A minibinder against a CBS domain protein

The starting design is a 93-residue helical minibinder that rests its second and third helices, and the loop between them, against a CBS domain-containing protein from the Terrabacteria group.

Target sequence: MLTVADIMTPNVTTIASGATVAEAIDLMQQRQIRALLVEHRSQDMPFGMVTERDIVYTVVARGHNPEKVLVQDIMRQPCISLAPHLTIQEASQVLSDTSMQRAPVVQDGRLLGVISVTDIFMRGISEPALSH

Starting binder sequence: SNKKIAKKIRKLAKFLLKALDKLLKKVENDDSDDDSEEHIIKKESIIRKGRQNIKRVKQILRAMKNMDFKLILATLKAIAKQVFKVLIELKKQ

Structure prediction before any mutation:
């Protein structure tokens, strides 16, 4: 059956935890994406995440200057991660149980991609993509 | 074994929930008069992350059936490192 690895988004945009929120905003707007994964230098650390909603709620709504706020100050860390071998039903259950819209997919400390409710809706419900 | 690892996860989660509650109480009881933007941002960050981590630990316990136990342990250990770092920094005040 389809797994997380089959339908996830593998090309994940990342940002350093020491970057400013202004830099995160620029990157998200340039790439037209709503979330960034936040990496650390240590391979043993789970990834963080920052979303457009996080920035709006924690920086804009609070009147903070995005040039003075670091990604590490507002990021969600650690992220709950999913294994690539989970079936779509199992992954959907985790997202439902945790009220998450997306999660990093990690195997052996390596970031493989991101799985989202959108990925599941667009690629996990319809006819499976077949490789030819 | 999976029973042994699951028991370790529940024990660590229980410990972390207590430590997170202690951290939030210490930050909320901080009577510093420093109202600089830097101090406000840092205090907001500590409180927000503490509340998020409590939720995250509870979410992990609810979702364990469908999660890789190695990923769970890495997540809980990362939370533990964050909590102890903040508690140590608060002691310096």
């Amino acid at each position: 059956m389809l797994t997380v690895a089959d339908i996830m988004t593998p090309n994940v945009t990342t940002i350093a935890s020491g970057a400013t929120v202004a830099e995160a905003i620029d990157l998200m707007q340039q790439r037209q994406i709503r979330a960034l994964l936040v990496e650390h230098r240590s391979q043993d650390m789970p990834f963080g995440m920052v979303t457009e909603r996080d920035i709006v709620y924690t920086v804009v709504a609070r009147g903070h200057n995005p040039e003075k706020v670091l990604v590490q100050d507002i990021m969600r860390q650690p992220c709950i991660s999913l294994a690539p071998h989970l079936t779509i039903q199992e992954a959907s259950q985790v997202l439902s149980d945790t009220s998450m819209q997306r999660a990093p997919v990690v195997q052996d400390g390596r970031l493989l991609g991101v799985i989202s409710v959108t990925d599941i809706f667009m690629r996990g419900i319809s006819e499976p993509a077949l490789s030819h | 074994s999976n029973k042994k690892i699951a028991k370790k996860i529940r024990k660590l989660a229980k410990f972390l929930l207590k430590a997170l509650d202690k951290l939030l109480k210490k930050v909320e009881n901080d009577d510093s008069d420093d109202d600089s933007e830097e101090h406000i941002i840092k205090k907001e960050s500590i409180i927000r992350k503490g509340r998020q981590n409590i939720k995250r630990v509870k979410q992990i316990l609810r979702a364990m059936k469908n999660m890789d136990f190695k990923l769970i342990l890495a997540t809980l250990k990362a939370i533990a490192k964050q909590v102890f770092k903040v508690l140590i920094e608060l002691k310096k005040q």

Helix 2 runs from target R62 and H64, past the target loop around P78, to target D97 and T98. The binder's M67 lies against target I80 and V94, and helix 3 covers target P46, P78 and V106. All structures here are models, and every effect on binding is an estimate that no experiment has tested. Each variant is built on the baseline, the best design so far. Residues belong to the binder unless marked as the target's.

Q: What happens to binding in the R48K, N66K, Q82E variant?

A: It is predicted to fall sharply. In the baseline, R48 lies against target T58 and hydrogen bonds to the backbone of target D73, N66 touches target E90, and Q82 bonds to the backbone of target Q77. The variant cannot be placed reliably on the target, so its contacts are unknown and no single mutation can be blamed.

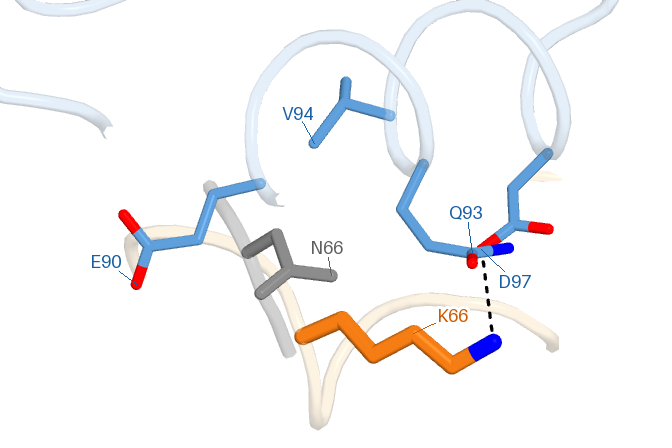
N66K near target E90, Q93, V94 and D97, with the old side chain gray, the new one orange and target residues blue. Only one of the repeated predictions is pictured each time, with dashes for its possible hydrogen bonds; the text follows the consensus of the predictions, so the two can differ.

Q: Does the E44T, L71F variant show enhanced affinity over the baseline?

A: No, predicted affinity is greatly diminished. E44 forms a salt bridge with target R62 and a hydrogen bond to target H64, while L71 sits against target S81 and V106. Threonine cannot supply that charge pair, and phenylalanine needs more room than leucine. Either could matter, but the model settles on no trustworthy binding arrangement to inspect.

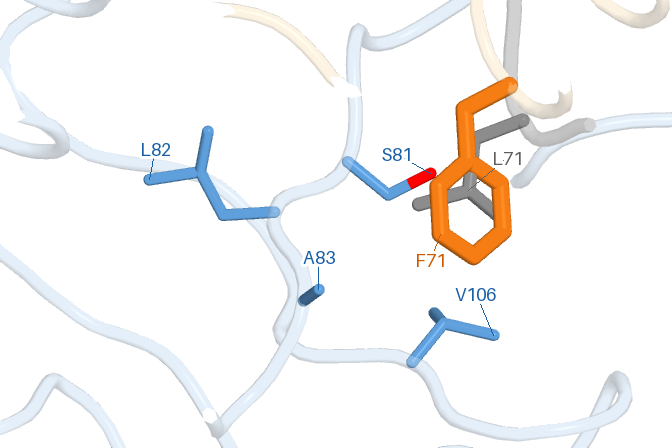
L71F beside target S81, L82, A83 and V106.

Q: Is the combination of K55L, R56N and Q59A likely to be harmful to binding?

A: No, it is likely very beneficial. R56 reaches target P78 and I80, bonding to the proline's backbone, whereas the shorter N56 keeps only the I80 contact. A59 still touches target T98 without glutamine's backbone hydrogen bond, and position 55 has no consistent partner before or after. No gained contact explains the result, though smaller side chains and less positive charge may let helix 2 sit more comfortably. All three mutations enter the baseline.

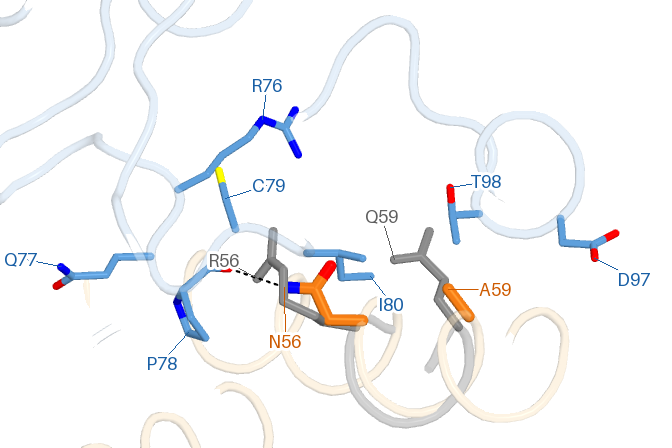
R56N and Q59A near target P78, I80, D97 and T98.

Q: Suppose I'm considering ordering the M67F, L71E variant. Does it bind better or worse than the baseline?

A: Better; modelled binding improves. F67 meets the same target I80 and V94 as methionine, and its rigid ring may fill this hydrophobic patch more fully. E71 keeps leucine's contact with target V106 but loses that with target S81. Along helix 2, L55 now touches target T98 and Q52 bonds to its backbone, while I41 loses some packing. The two mutations share the credit, and both are carried forward.

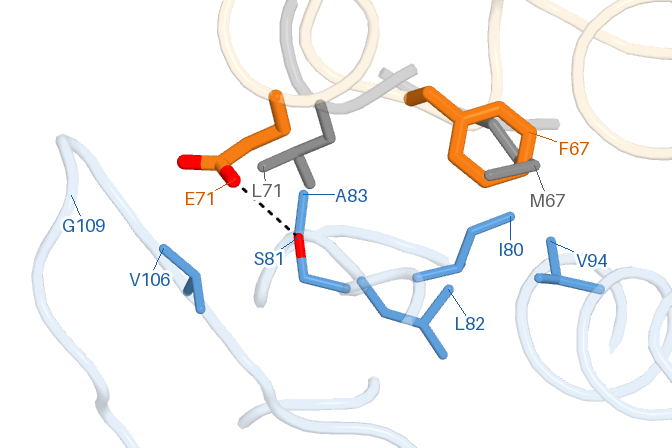
L71E and M67F near target I80, S81, V94 and V106.

Q: True or false: with L55F and N56V, the binder no longer binds as well as the baseline.

A: True, it is expected to bind less well. F55 extends leucine's contact with target T98 to target S99, and V56 touches target T98 as well as I80. However, Q52 and R48 lose their hydrogen bonds to the backbone of target T98 and I74, respectively. The added hydrophobic contact may come at the cost of shifting the helix away from its polar partners. The baseline stands.

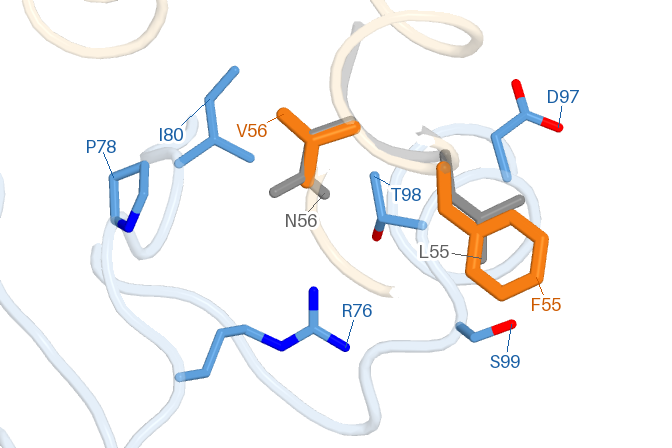
N56V and L55F near target I80, T98 and S99.

Q: What happens to binding in the E44R, N56K variant?

A: It likely goes down a long way. R44 replaces the salt bridge to target R62 with two positive charges side by side. K56 bonds to the backbone of target P78 but gives up asparagine's contact with target I80, and Q52 loses its bond to target T98. Repulsion is a plausible cause, although the lysine may contribute. Neither mutation is kept.

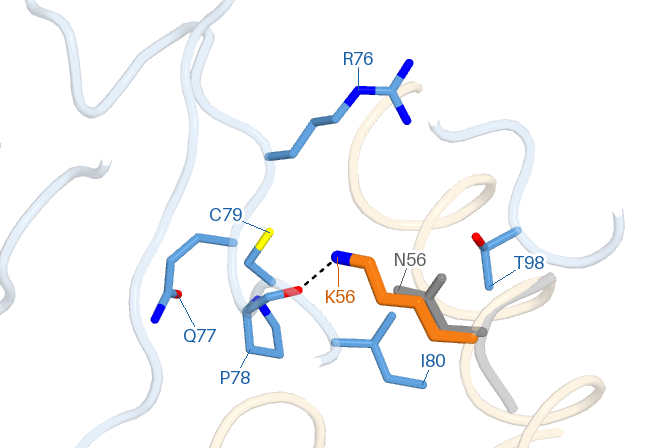
N56K beside target R76, P78, I80 and T98.

Q: Does the K49N, D68E variant show enhanced affinity over the baseline?

A: Yes, predicted affinity is enhanced. K49 bonds to the backbone of target Q72, whereas N49 bonds to the backbone of target M75 and Q77. A short amide that both donates and accepts hydrogen bonds suits such an exposed loop. D68 has no lasting contact, but the longer E68 reaches the backbone of target D108, despite their like charges. I41 also regains its packing against target V69 and D73. Either mutation may be responsible, and both join the baseline.

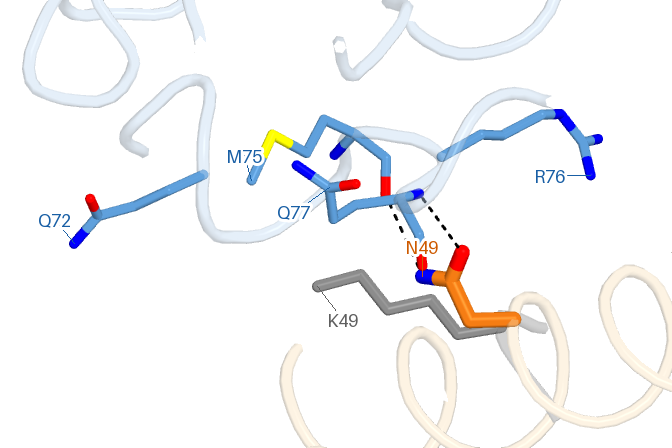
K49N beside target Q72, M75, R76 and Q77.

Q: Are R48Y and Q82R together likely to be harmful to binding?

A: Yes, likely very harmful. Y48 still touches target T58 and gains a hydrogen bond to target D54, but loses arginine's bond to the backbone of target I74. R82 only grazes target Q77, to whose backbone glutamine bonds. The new interaction apparently cannot make up for these lost backbone anchors, and the baseline stays.

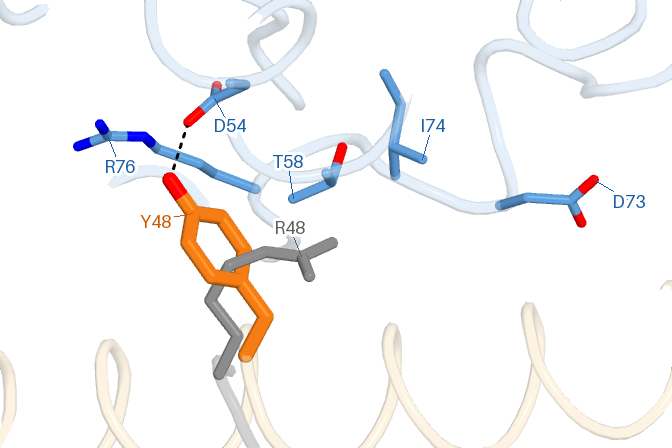
R48Y near target D54, T58, D73 and I74.

Q: If I order the R62K, A74K variant, should I expect better or worse binding than the baseline's?

A: Neither, it is predicted to be about the same. The binder's K62 preserves arginine's salt bridge with target D97, suggesting that either positive side chain serves. K74 trades alanine's contact with target P46 for one with target D44 and a hydrogen bond to the backbone of target Q43. With no clear gain, neither mutation is adopted.

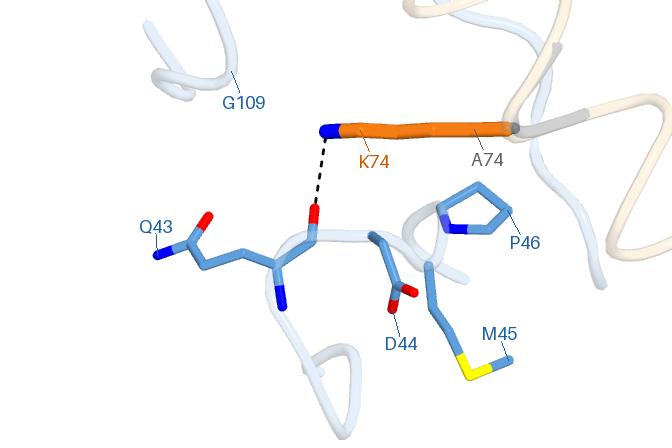
A74K beside target Q43, D44, M45 and P46.

Q: True or false: with N49E, E71D and K81F, the binder no longer binds as well as the baseline.

A: True, modelled binding is weaker. A charged glutamate cannot donate hydrogen bonds as asparagine does, and E49 merely brushes target M75 and Q77. In this baseline E71 bonds to target S81 and touches target V106, while the shorter D71 hardly reaches S81. Position 81 of the binder makes no regular contact as lysine or phenylalanine, so the losses at 49 and 71 are the likelier causes. The variant is dropped.

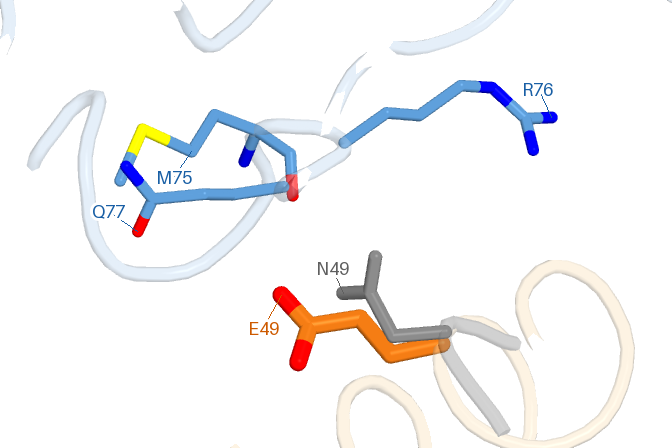
N49E beside target M75, R76 and Q77.

Q: What happens to binding in the A74K, Q82L variant?

A: It likely stays put. K74 again reaches target Q43 and D44, this time retaining the contact with target P46. L82 rests against target Q77 without glutamine's hydrogen bond, while N53 picks up a bond to that residue's backbone. These changes may offset one another, and the baseline is unchanged.

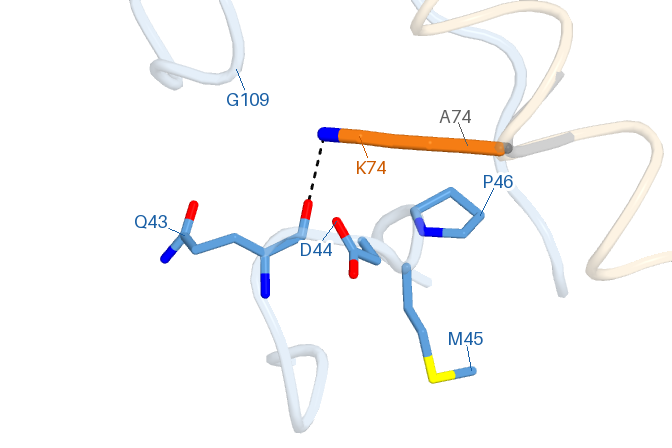
A74K near target Q43, D44 and P46.

Q: Does the K70R, Q82H variant show enhanced affinity over the baseline?

A: No, computed affinity is comparable. K70 only skims target D108 and G109, whereas R70 forms a salt bridge with target D44 and bonds to the backbone of target D108. H82 loses hold of target Q77, and N53 again bonds there instead. The new salt bridge may be worth little in competition with water, or may be balancing a cost at 82. Neither mutation is retained.

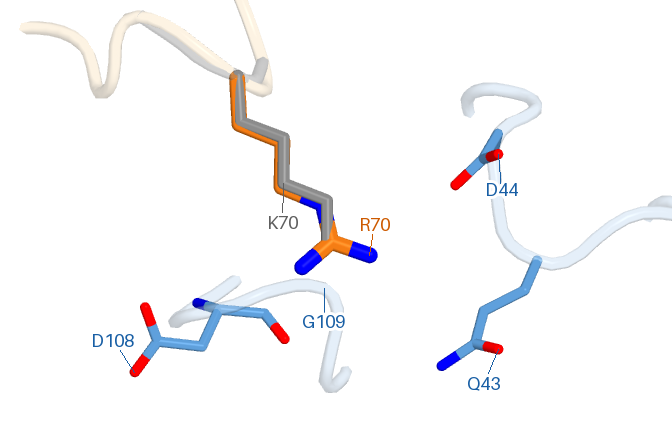
K70R near target D44, D108 and G109.

Q: Is the combination of N49Q, L55I and Q82L likely to be harmful to binding?

A: Yes, likely harmful. Q49 keeps the bond to the backbone of target M75 but loses the one to target Q77. I55 touches target T98 as leucine does, and L82 again replaces a hydrogen bond to target Q77 with packing. Elsewhere, E71 loses its bond to target S81. Since Q82L appears tolerated alongside A74K, suspicion falls on the longer amide at 49 or the changed branching at 55. The baseline holds.

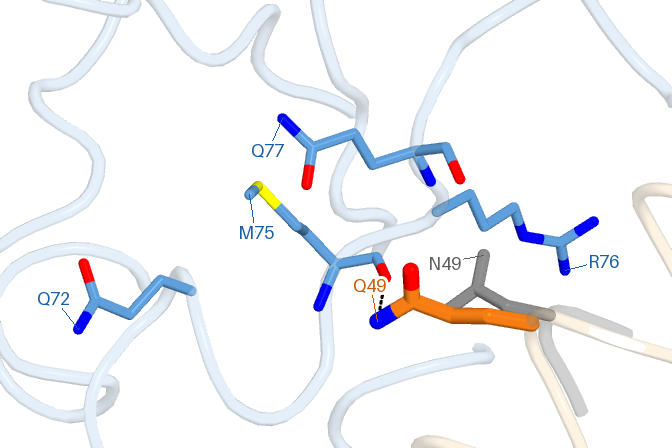
N49Q beside target M75, R76 and Q77.

Q: Before I order the N53L, N56F variant, does it bind better or worse than the baseline?

A: Worse; predicted binding drops steeply. L53 presses against target P78, which asparagine scarcely reaches. F56 still touches target I80 but cannot make the hydrogen bond to the backbone of target P78 that N56 has in this baseline. I60 and F67 both lose contact with target I80, suggesting that the added bulk pushes them off the hydrophobic patch. Both mutations are discarded.

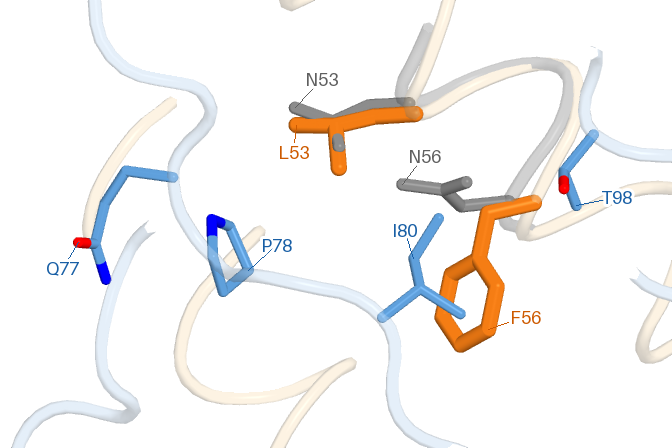
N56F and N53L near target Q77, P78, I80 and T98.

Q: True or false: with L55Y and A59H, the binder no longer binds as well as the baseline.

A: True, it is predicted to bind less well. Y55 touches target T98 just as leucine does. A59 sits at the edge of contact with target D97 and T98, while H59 packs against both, reaches target V94 and hydrogen bonds to D97. Yet N66 loses target E90, and E71 its bond to target S81. The larger rings may disturb the overall fit, and neither is carried forward.

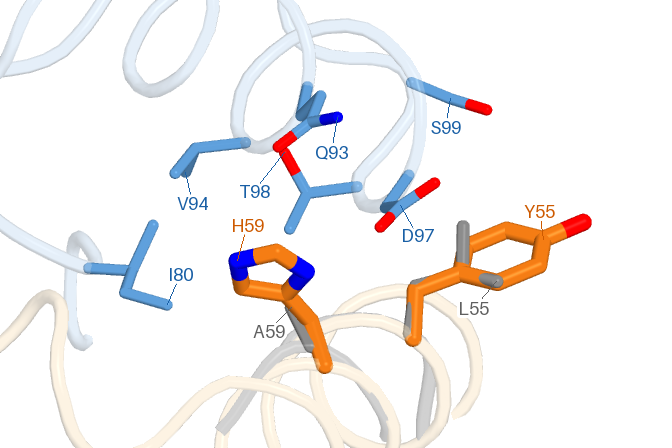
A59H and L55Y near target V94, D97 and T98.

Q: What happens to binding in the E37N, F67Y variant?

A: It is expected to stay about level. N37 remains against target H64 without glutamate's hydrogen bond, and Y67 covers target I80 and V94 as phenylalanine does. This suggests that the bond is dispensable and that the patch tolerates a hydroxyl on the ring. The baseline remains.

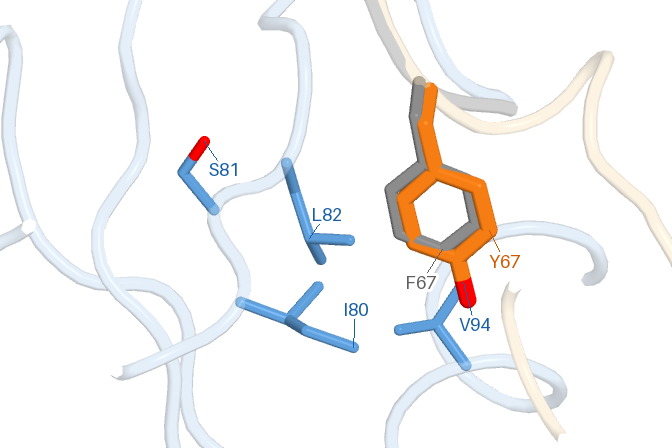
F67Y beside target I80, S81, L82 and V94.

Q: Does the E37L, A74F variant show enhanced affinity over the baseline?

A: No, predicted affinity is comparable. L37 also keeps the contact with target H64 while losing the hydrogen bond. F74 spreads across target D44, M45 and P46, where alanine touches only P46. As with lysine at 74, more contact brings no evident benefit, perhaps because this site lies at the rim of the interface. Neither mutation is kept.

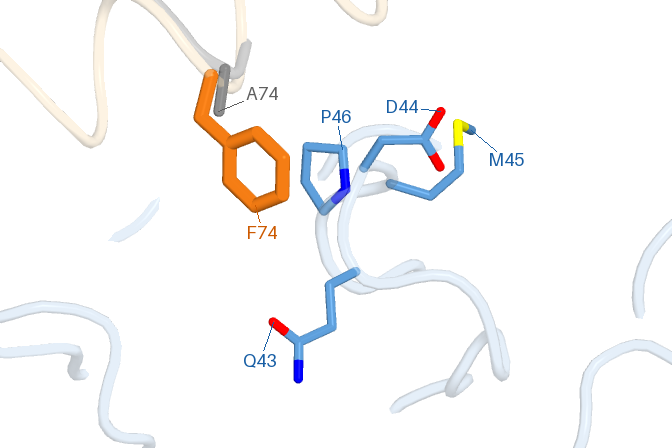
A74F beside target D44, M45 and P46.

The best design overall carries K49N, K55L, R56N, Q59A, M67F, D68E and L71E. It is predicted to bind far better than the starting design, and its interface is modelled with confidence.

Final binder sequence: SNKKIAKKIRKLAKFLLKALDKLLKKVENDDSDDDSEEHIIKKESIIRNGRQNILNVKAILRAMKNFEFKEILATLKAIAKQVFKVLIELKKQ

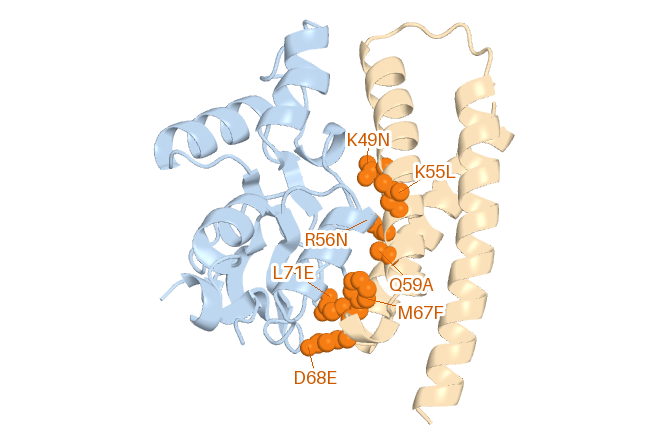
The whole final complex, with the target pale blue, the binder pale orange and side chains that differ from the start as orange spheres.

Because the mutations come in groups, the preferences of single positions are inferences. The predictions favor a hydrophobic center, with I60 on target I80, an aromatic ring at 67 over target I80 and V94, and A78 and I79 against target P78. Around it they favor polar side chains that reach the target's backbone: arginine at 48 for target I74, asparagine at 49 for target M75 and Q77, glutamine at 52 for target T98, and asparagine at 56 for target P78. They also favor an acid at 44 facing target R62, a positive charge at 62 facing target D97, and the reach of glutamate at 68 and 71.

Near target T98, the predictions favor leucine at 55 and a small alanine at 59. They argue against rings at 55, 56 and 59, a positive charge at 44, and replacing R48 or N49. Positions 37 and 74 appear permissive, and 82 tolerates some substitutions. On this target, extra contacts offer little predicted benefit when they displace the hydrophobic packing and backbone hydrogen bonds already in place.